Side-chain replacements in a nanobody against a HEPN domain-containing protein

The target, a HEPN domain-containing protein, has this sequence: MRRDPKAEGLRWLEQAEADRKGGQLLLEGGSYHLACFIAQQVAEKALKAFLYAQGEEIVTGHSVEALCRWAAEYDLEFEALRPEVAPLDGHYLPARYPNSVPDSIPARIYNRAIAVEALRMADRVLELVRRKLREDI

The starting nanobody, numbered sequentially along its chain, is: QWQLVESGGGLVQAGGSLRLSCTASGFAISRLHWGWYRQTAGNEREWVAFIETNGNIFYADSVKGRFTISRDNAKNTVYLQMNSLKPEDTAVYYCAAISVTWDDTPHWGQGTPVTVSS

Modelled complex:
Amino acid sequence: MRRDPKAEGLRWLEQAEADRKGGQLLLEGGSYHLACFIAQQVAEKALKAFLYAQGEEIVTGHSVEALCRWAAEYDLEFEALRPEVAPLDGHYLPARYPNSVPDSIPARIYNRAIAVEALRMADRVLELVRRKLREDI
Amino acid sequence: QWQLVESGGGLVQAGGSLRLSCTASGFAISRLHWGWYRQTAGNEREWVAFIETNGNIFYADSVKGRFTISRDNAKNTVYLQMNSLKPEDTAVYYCAAISVTWDDTPHWGQGTPVTVSS
Repeated sequence: MRRDPKAEGLRWLEQAEADRKGGQLLLEGGSYHLACFIAQQVAEKALKAFLYAQGEEIVTGHSVEALCRWAAEYDLEFEALRPEVAPLDGHYLPARYPNSVPDSIPARIYNRAIAVEALRMADRVLELVRRKLREDI
Repeated sequence: QWQLVESGGGLVQAGGSLRLSCTASGFAISRLHWGWYRQTAGNEREWVAFIETNGNIFYADSVKGRFTISRDNAKNTVYLQMNSLKPEDTAVYYCAAISVTWDDTPHWGQGTPVTVSS
């Protein structure tokens, strides 16, 4: 057995949960850019956790919208979730810059309300994936 | 209960350097996300730097290239090396942390003042 899908899924979910804690500190400290980026990362990792738990061997991509569409091939609740969390894709930062937050969106004004909404979307993804991994694994 | 203690602040001339320390005590765990923040009178706290448990590091644009965050997990201590200091860096500096497994509420230190004179 090359990889236990359940164990791989739970490992990714643990990473997403850890990132969510970081998002809370960033929100409370007023780091709204970084909190939004972390919210996108939480959702991305949670969706990857679900797909790995289904037995997928290579899960690529960074789009929350696309990962929801992929997850919906296994469970239609992800299709219902997709439009509600797809806006997180606007907060994605390239993985090549993990030690910096680019000031690359000059027309966008990051504030607390935007960060709260981003984390709420991430929480919706987490809640669904937690339930599915506990039900099916 | 666990707590954070900052040290290393003080008065320094522009162009100088300071090294801040933040030690966690009462809770010996290496699974903390850490942040440095600063606050001037009458303003909200401003994020400066952040380090995740996995070692990923992020900086505010205003300090990139001048400040370096690092950690020593064996000592439960995080450092902020501040070089090429400017008068605009004058603030009370706060360390903050959150546990990834045990605590869902961020913890804040009491702050250490830094004054950069021109």

The site is mostly helical, with a greasy patch around target L25, L26, L34, F37 and I38, and charges nearby at D19, K21 and E28. Binder F50 and F58 in CDR2 cover the patch with framework W47, while H33 in CDR1 and I98 in CDR3 meet the helix around target K21. All structures here, and all verdicts on whether binding rises, falls or holds, come from computation rather than measurement.

What happens with W to I at position 34 and F to I at position 50? Binder W34 grazes target L25, while F50 rests on target G22, L25, L26 and L34.

Result: The design ranks far lower than the start, with no reliable pose. Lost aromatic cover over the leucines is a plausible cause, but the replacements cannot be separated.

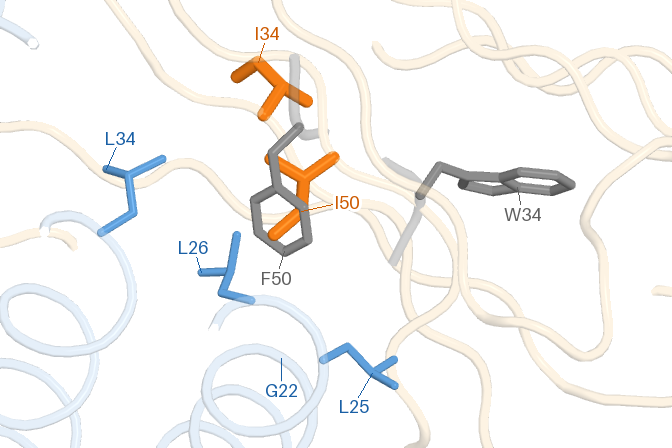
F to I at 50 and W to I at 34, with old side chains gray, new ones orange, and target G22, L25, L26 and L34 blue. Throughout, dashed lines are the polar contacts of just the one model drawn; some don't hold up in repeat predictions, and the text doesn't count them.

How does F to L at position 58 fare? The binder's ring lies against target L34 and F37.

Result: It scores far below the start and cannot be placed with confidence. Leucine is also greasy, so the ring's size or flat shape probably matters.

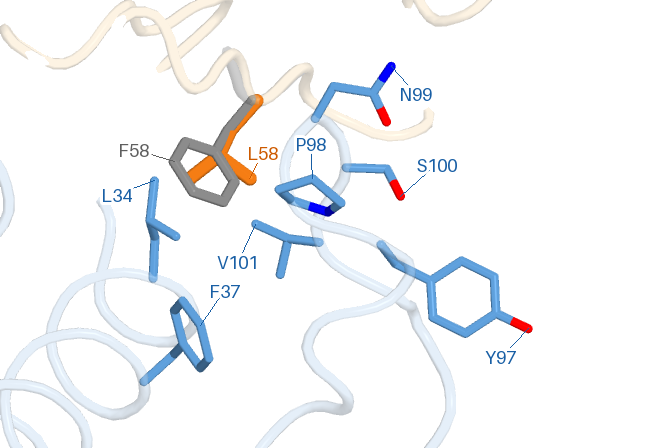
F to L at 58, near target L34, F37 and P98.

What about T to D at position 105? This CDR3 threonine has no consistent target contact.

Result: The design is far inferior by the score, and its pose is uncertain. The contacts do not explain this, though repulsion from target E28 is conceivable.

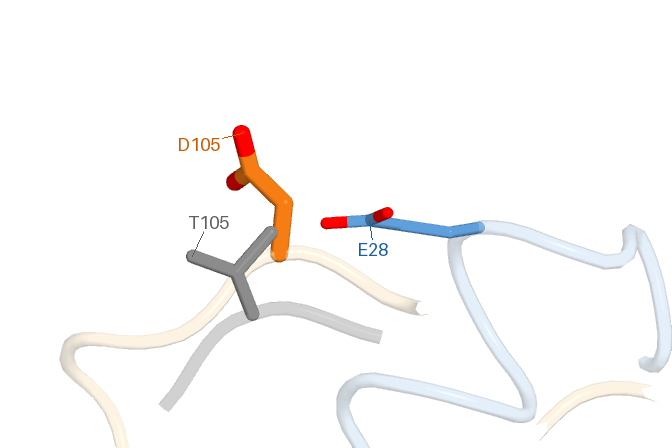
T to D at 105, with target E28.

What does F to Y at position 58 do? It adds a hydroxyl to the ring that meets target L34 and F37.

Result: It comes out far behind the start in the prediction, without a dependable pose. Taken with leucine, this suggests a snug, nonpolar spot fitted to phenylalanine.

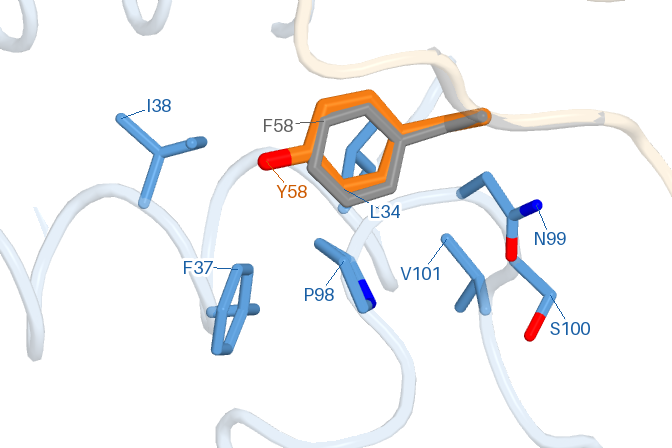
F to Y at 58, near target L34, F37 and I38.

What follows from Y to Q at position 59 with S to W at position 99? Binder Y59 brushes target N99 and V101, and binder S99 brushes target K21.

Result: The pair ranks far lower than the start. With no trustworthy pose, the contacts cannot tell us which replacement is responsible.

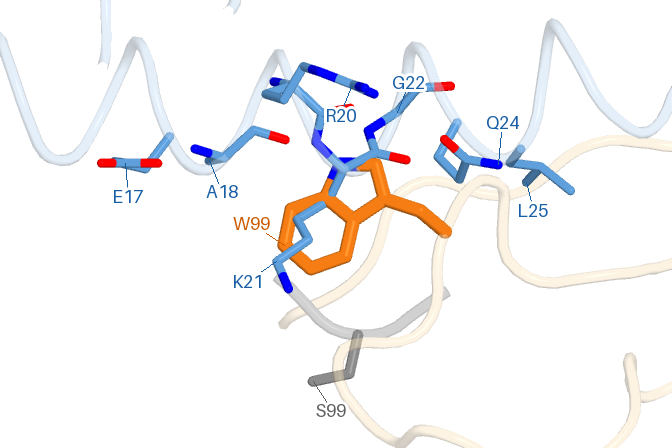
S to W at binder position 99, near target R20, K21 and Q24.

How about E to F at position 52? This CDR2 glutamate sits close to target D19, another negative charge.

Result: The design scores above the start and becomes the running best. F52 settles against target G22 and I38, and binder Y37 gains a hydrogen bond to the backbone of target L25. Binder F50 trades target G22 for S31. The replacement likely both relieves repulsion and covers more greasy surface.

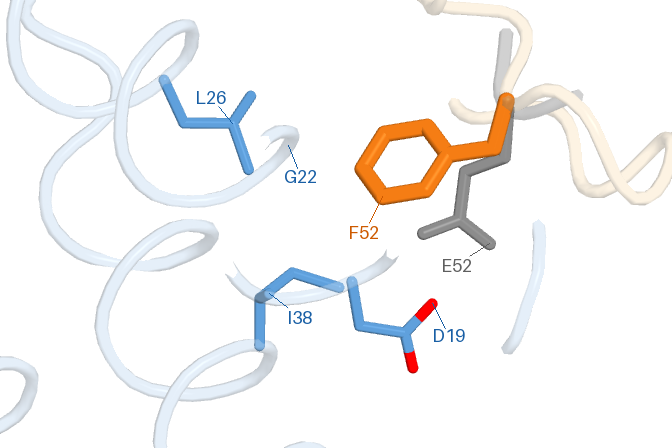
E to F at 52, with target D19, G22, L26 and I38.

What comes of R to K at position 31 with F to W at position 50? Binder R31 in CDR1 forms a salt bridge with target E14, and F50 touches target L25, L26, S31 and L34.

Result: By the model, this design is far less likely to bind than the running best, and no clear pose emerges. Crowding at 50 or a disturbed salt bridge could be responsible.

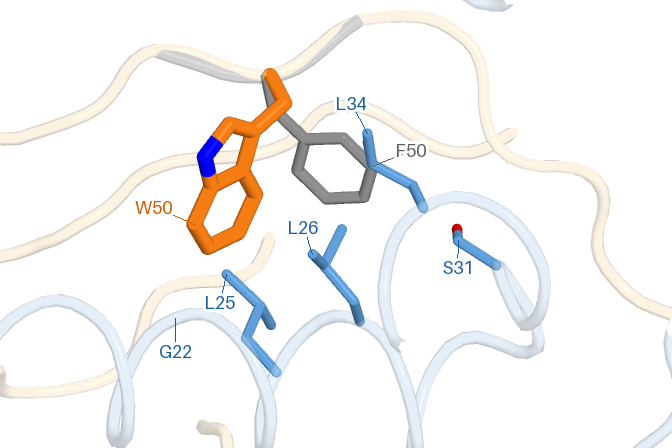
F to W at 50, with target L25, L26, S31 and L34.

Where does Y to S at position 59 land? The CDR2 tyrosine only skims target N99 and V101.

Result: It ranks about level and is not kept. Serine makes no lasting contact, and binder F50 leaves target S31. The ring at 59 appears dispensable.

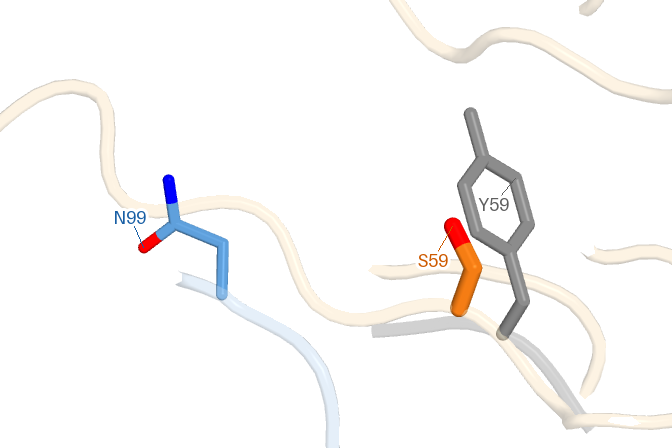
Y to S at 59, beside target N99.

What of W to V at position 34 with N to R at position 56? Binder W34 in CDR1 hardly reaches target L25, and N56 in CDR2 has no regular partner.

Result: The pair comes out ahead in the prediction, and both carry forward. R56 forms a salt bridge with target D19, despite lying near target K45, while V34 makes no stable contact. Binder R31 loses its salt bridge, Y37 its bond to target L25, and F50 its contact with target S31. Pairing with D19 is the likeliest benefit, though neither replacement is tested alone.

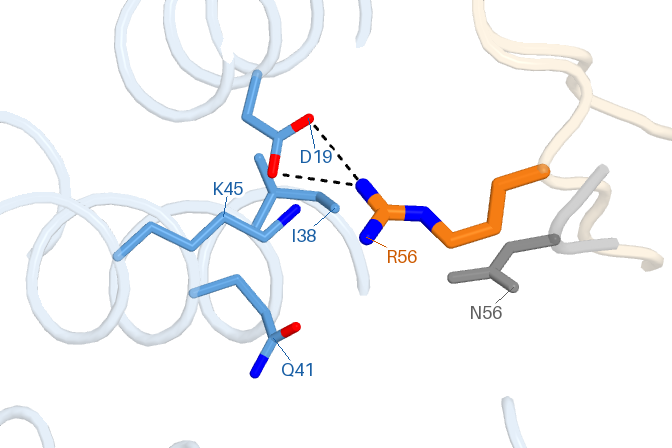
N to R at 56, with target D19, I38, Q41 and K45.

What happens with P to S at position 106? This CDR3 proline leans on target L25 and E28.

Result: The design scores about the same, so proline stays. Serine hydrogen-bonds to target E28 while binder W108 loses its own bond there, perhaps an even trade.

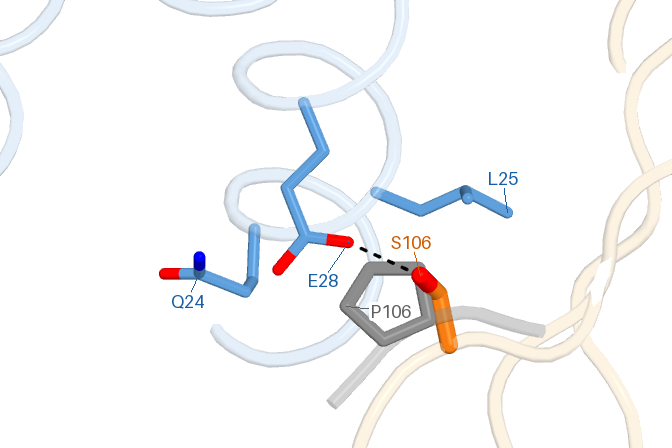
P to S at 106, with target Q24, L25 and E28.

How does H to W at position 33 fare? The histidine hydrogen-bonds to the backbone of target A18 and lies against K21 and G22.

Result: It ranks far lower than the running best. Tryptophan keeps the hydrogen bond and touches target G22 and I38, and binder D104 gains a salt bridge with target K21. However, binder R56 and W108 lose their bonds to target D19 and E28, suggesting that the larger ring unsettles the wider interface.

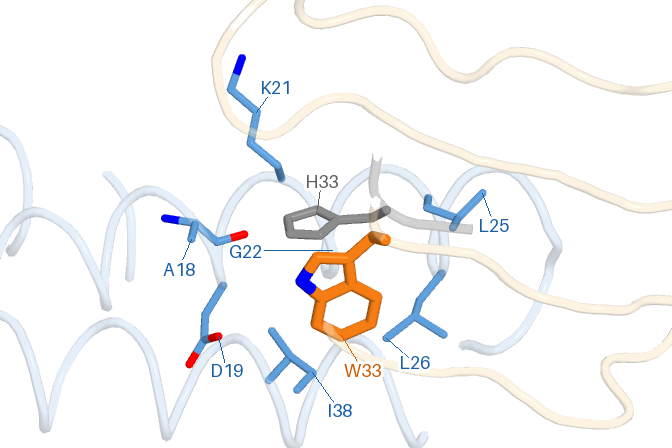
H to W at 33, with target A18, K21, G22 and I38.

And F to Y at position 50? In the running best, this ring covers target L25 and L26.

Result: The prediction is roughly a tie, and phenylalanine remains. Tyrosine keeps both leucines, adds target L34 and hydrogen-bonds to target S31. Binder F52 and D104 gain contacts, while W108 loses its bond to target E28. A polar partner may be why a hydroxyl is tolerated here, unlike at 58.

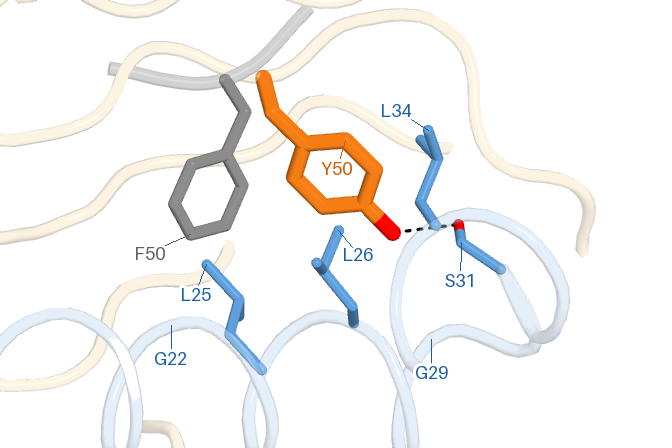
F to Y at 50, with target L25, L26, S31 and L34.

What do H to V at position 33 and A to I at position 97 do together? Binder H33 engages target A18, K21 and G22, while A97 in CDR3 grazes target L25.

Result: The design is far inferior by the score and has no convincing pose. Valine's side chain cannot hydrogen-bond, and isoleucine may crowd its neighbours, so either could contribute.

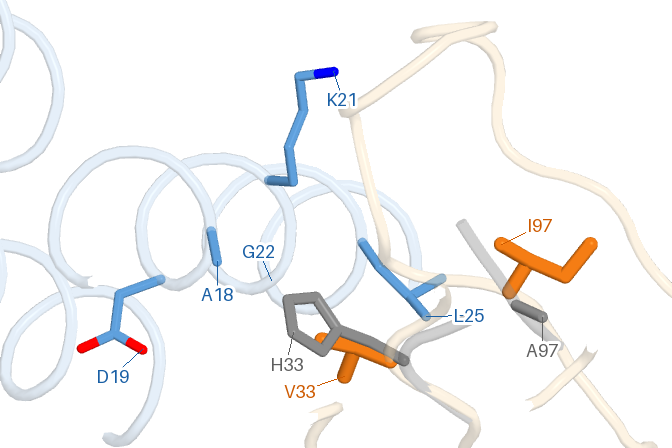
H to V at 33 and A to I at 97, with target A18, K21, G22 and L25.

What about F to L at position 52 with I to V at position 98? Binder F52 meets target I38, and I98 sits against target K21, Q24 and L25.

Result: The pair scores far below the running best, leaving the pose in doubt. Both side chains shrink, which probably loosens packing at one or both sites.

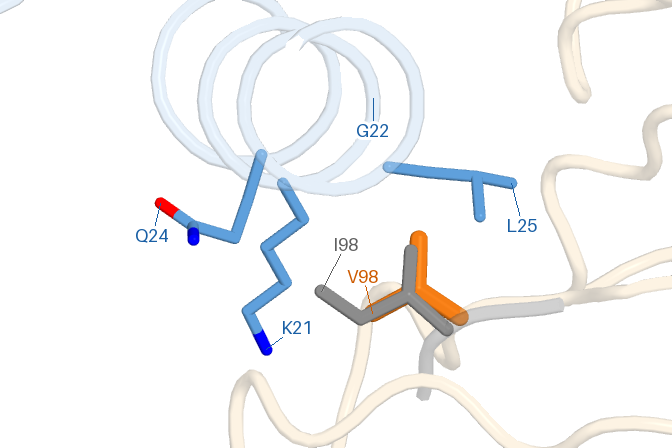
I to V at 98, with target K21, Q24 and L25.

What follows from N to E at position 54 with D to W at position 104? Binder N54 in CDR2 has no consistent contact, and D104 in CDR3 just brushes target K21 and Q24.

Result: This design ranks higher and becomes the running best. W104 lies across target R20, K21 and Q24, and the backbone of binder S99 gains a hydrogen bond to K21. Because E54 sits near the like charge of target D19, the gain more plausibly comes from tryptophan covering the carbon stems of those long side chains, though it is not tested alone.

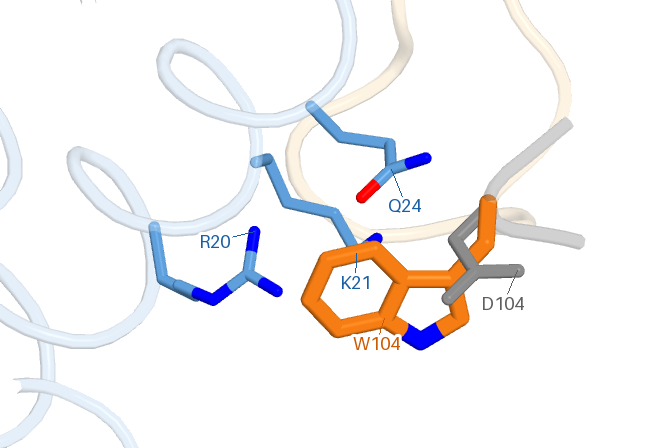
D to W at 104, with target R20, K21 and Q24.

What does F to W at position 50 do by itself? The phenylalanine still rests on target L25 and L26.

Result: The design falls far behind in the prediction. The binder adopts a different pose, with W50 on target L25 and G29, suggesting that the double ring does not fit the earlier arrangement.

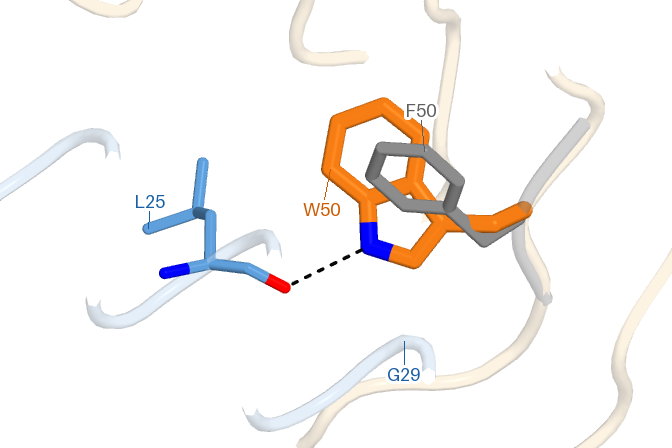
F to W at 50, with target L25 and G29 and the old binder laid onto the new pose.

How does A to G at position 97 compare? The alanine makes only glancing contact with target L25.

Result: It scores on a par with the running best and is not kept. Glycine grazes L25 too, so the methyl group seems to add little.

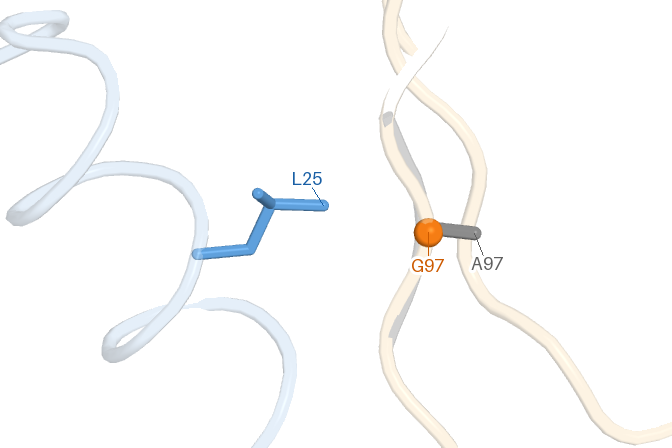
A to G at 97, beside target L25.

The best design overall carries W to V at 34, E to F at 52, N to E at 54, N to R at 56 and D to W at 104. It ranks far higher than the start, and its interface is confidently predicted. Its sequence is: QWQLVESGGGLVQAGGSLRLSCTASGFAISRLHVGWYRQTAGNEREWVAFIFTEGRIFYADSVKGRFTISRDNAKNTVYLQMNSLKPEDTAVYYCAAISVTWDWTPHWGQGTPVTVSS

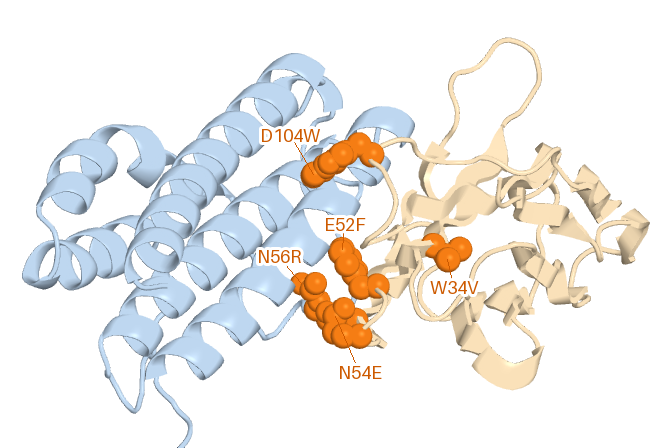
The whole final complex, with the target pale blue, the binder pale orange and side chains that differ from the start as orange spheres.

So what does this target want from a binder? The predictions favor single aromatic rings over its greasy patch: phenylalanine at binder positions 52 and 58, and phenylalanine or tyrosine at 50. They favor keeping histidine at 33, bonded to the backbone of target A18. On the evidence of paired replacements, they also favor arginine at 56 beside target D19, isoleucine at 98 against target L25, and tryptophan at 104 across target R20, K21 and Q24. Framework Y37, W47 and W108 support the interface but are never varied, while 59, 97 and 106 each tolerate a smaller residue.

The replacements to avoid, by the model, are tryptophan at 33 or 50, leucine or tyrosine at 58, glutamate at 52 and aspartate at 105.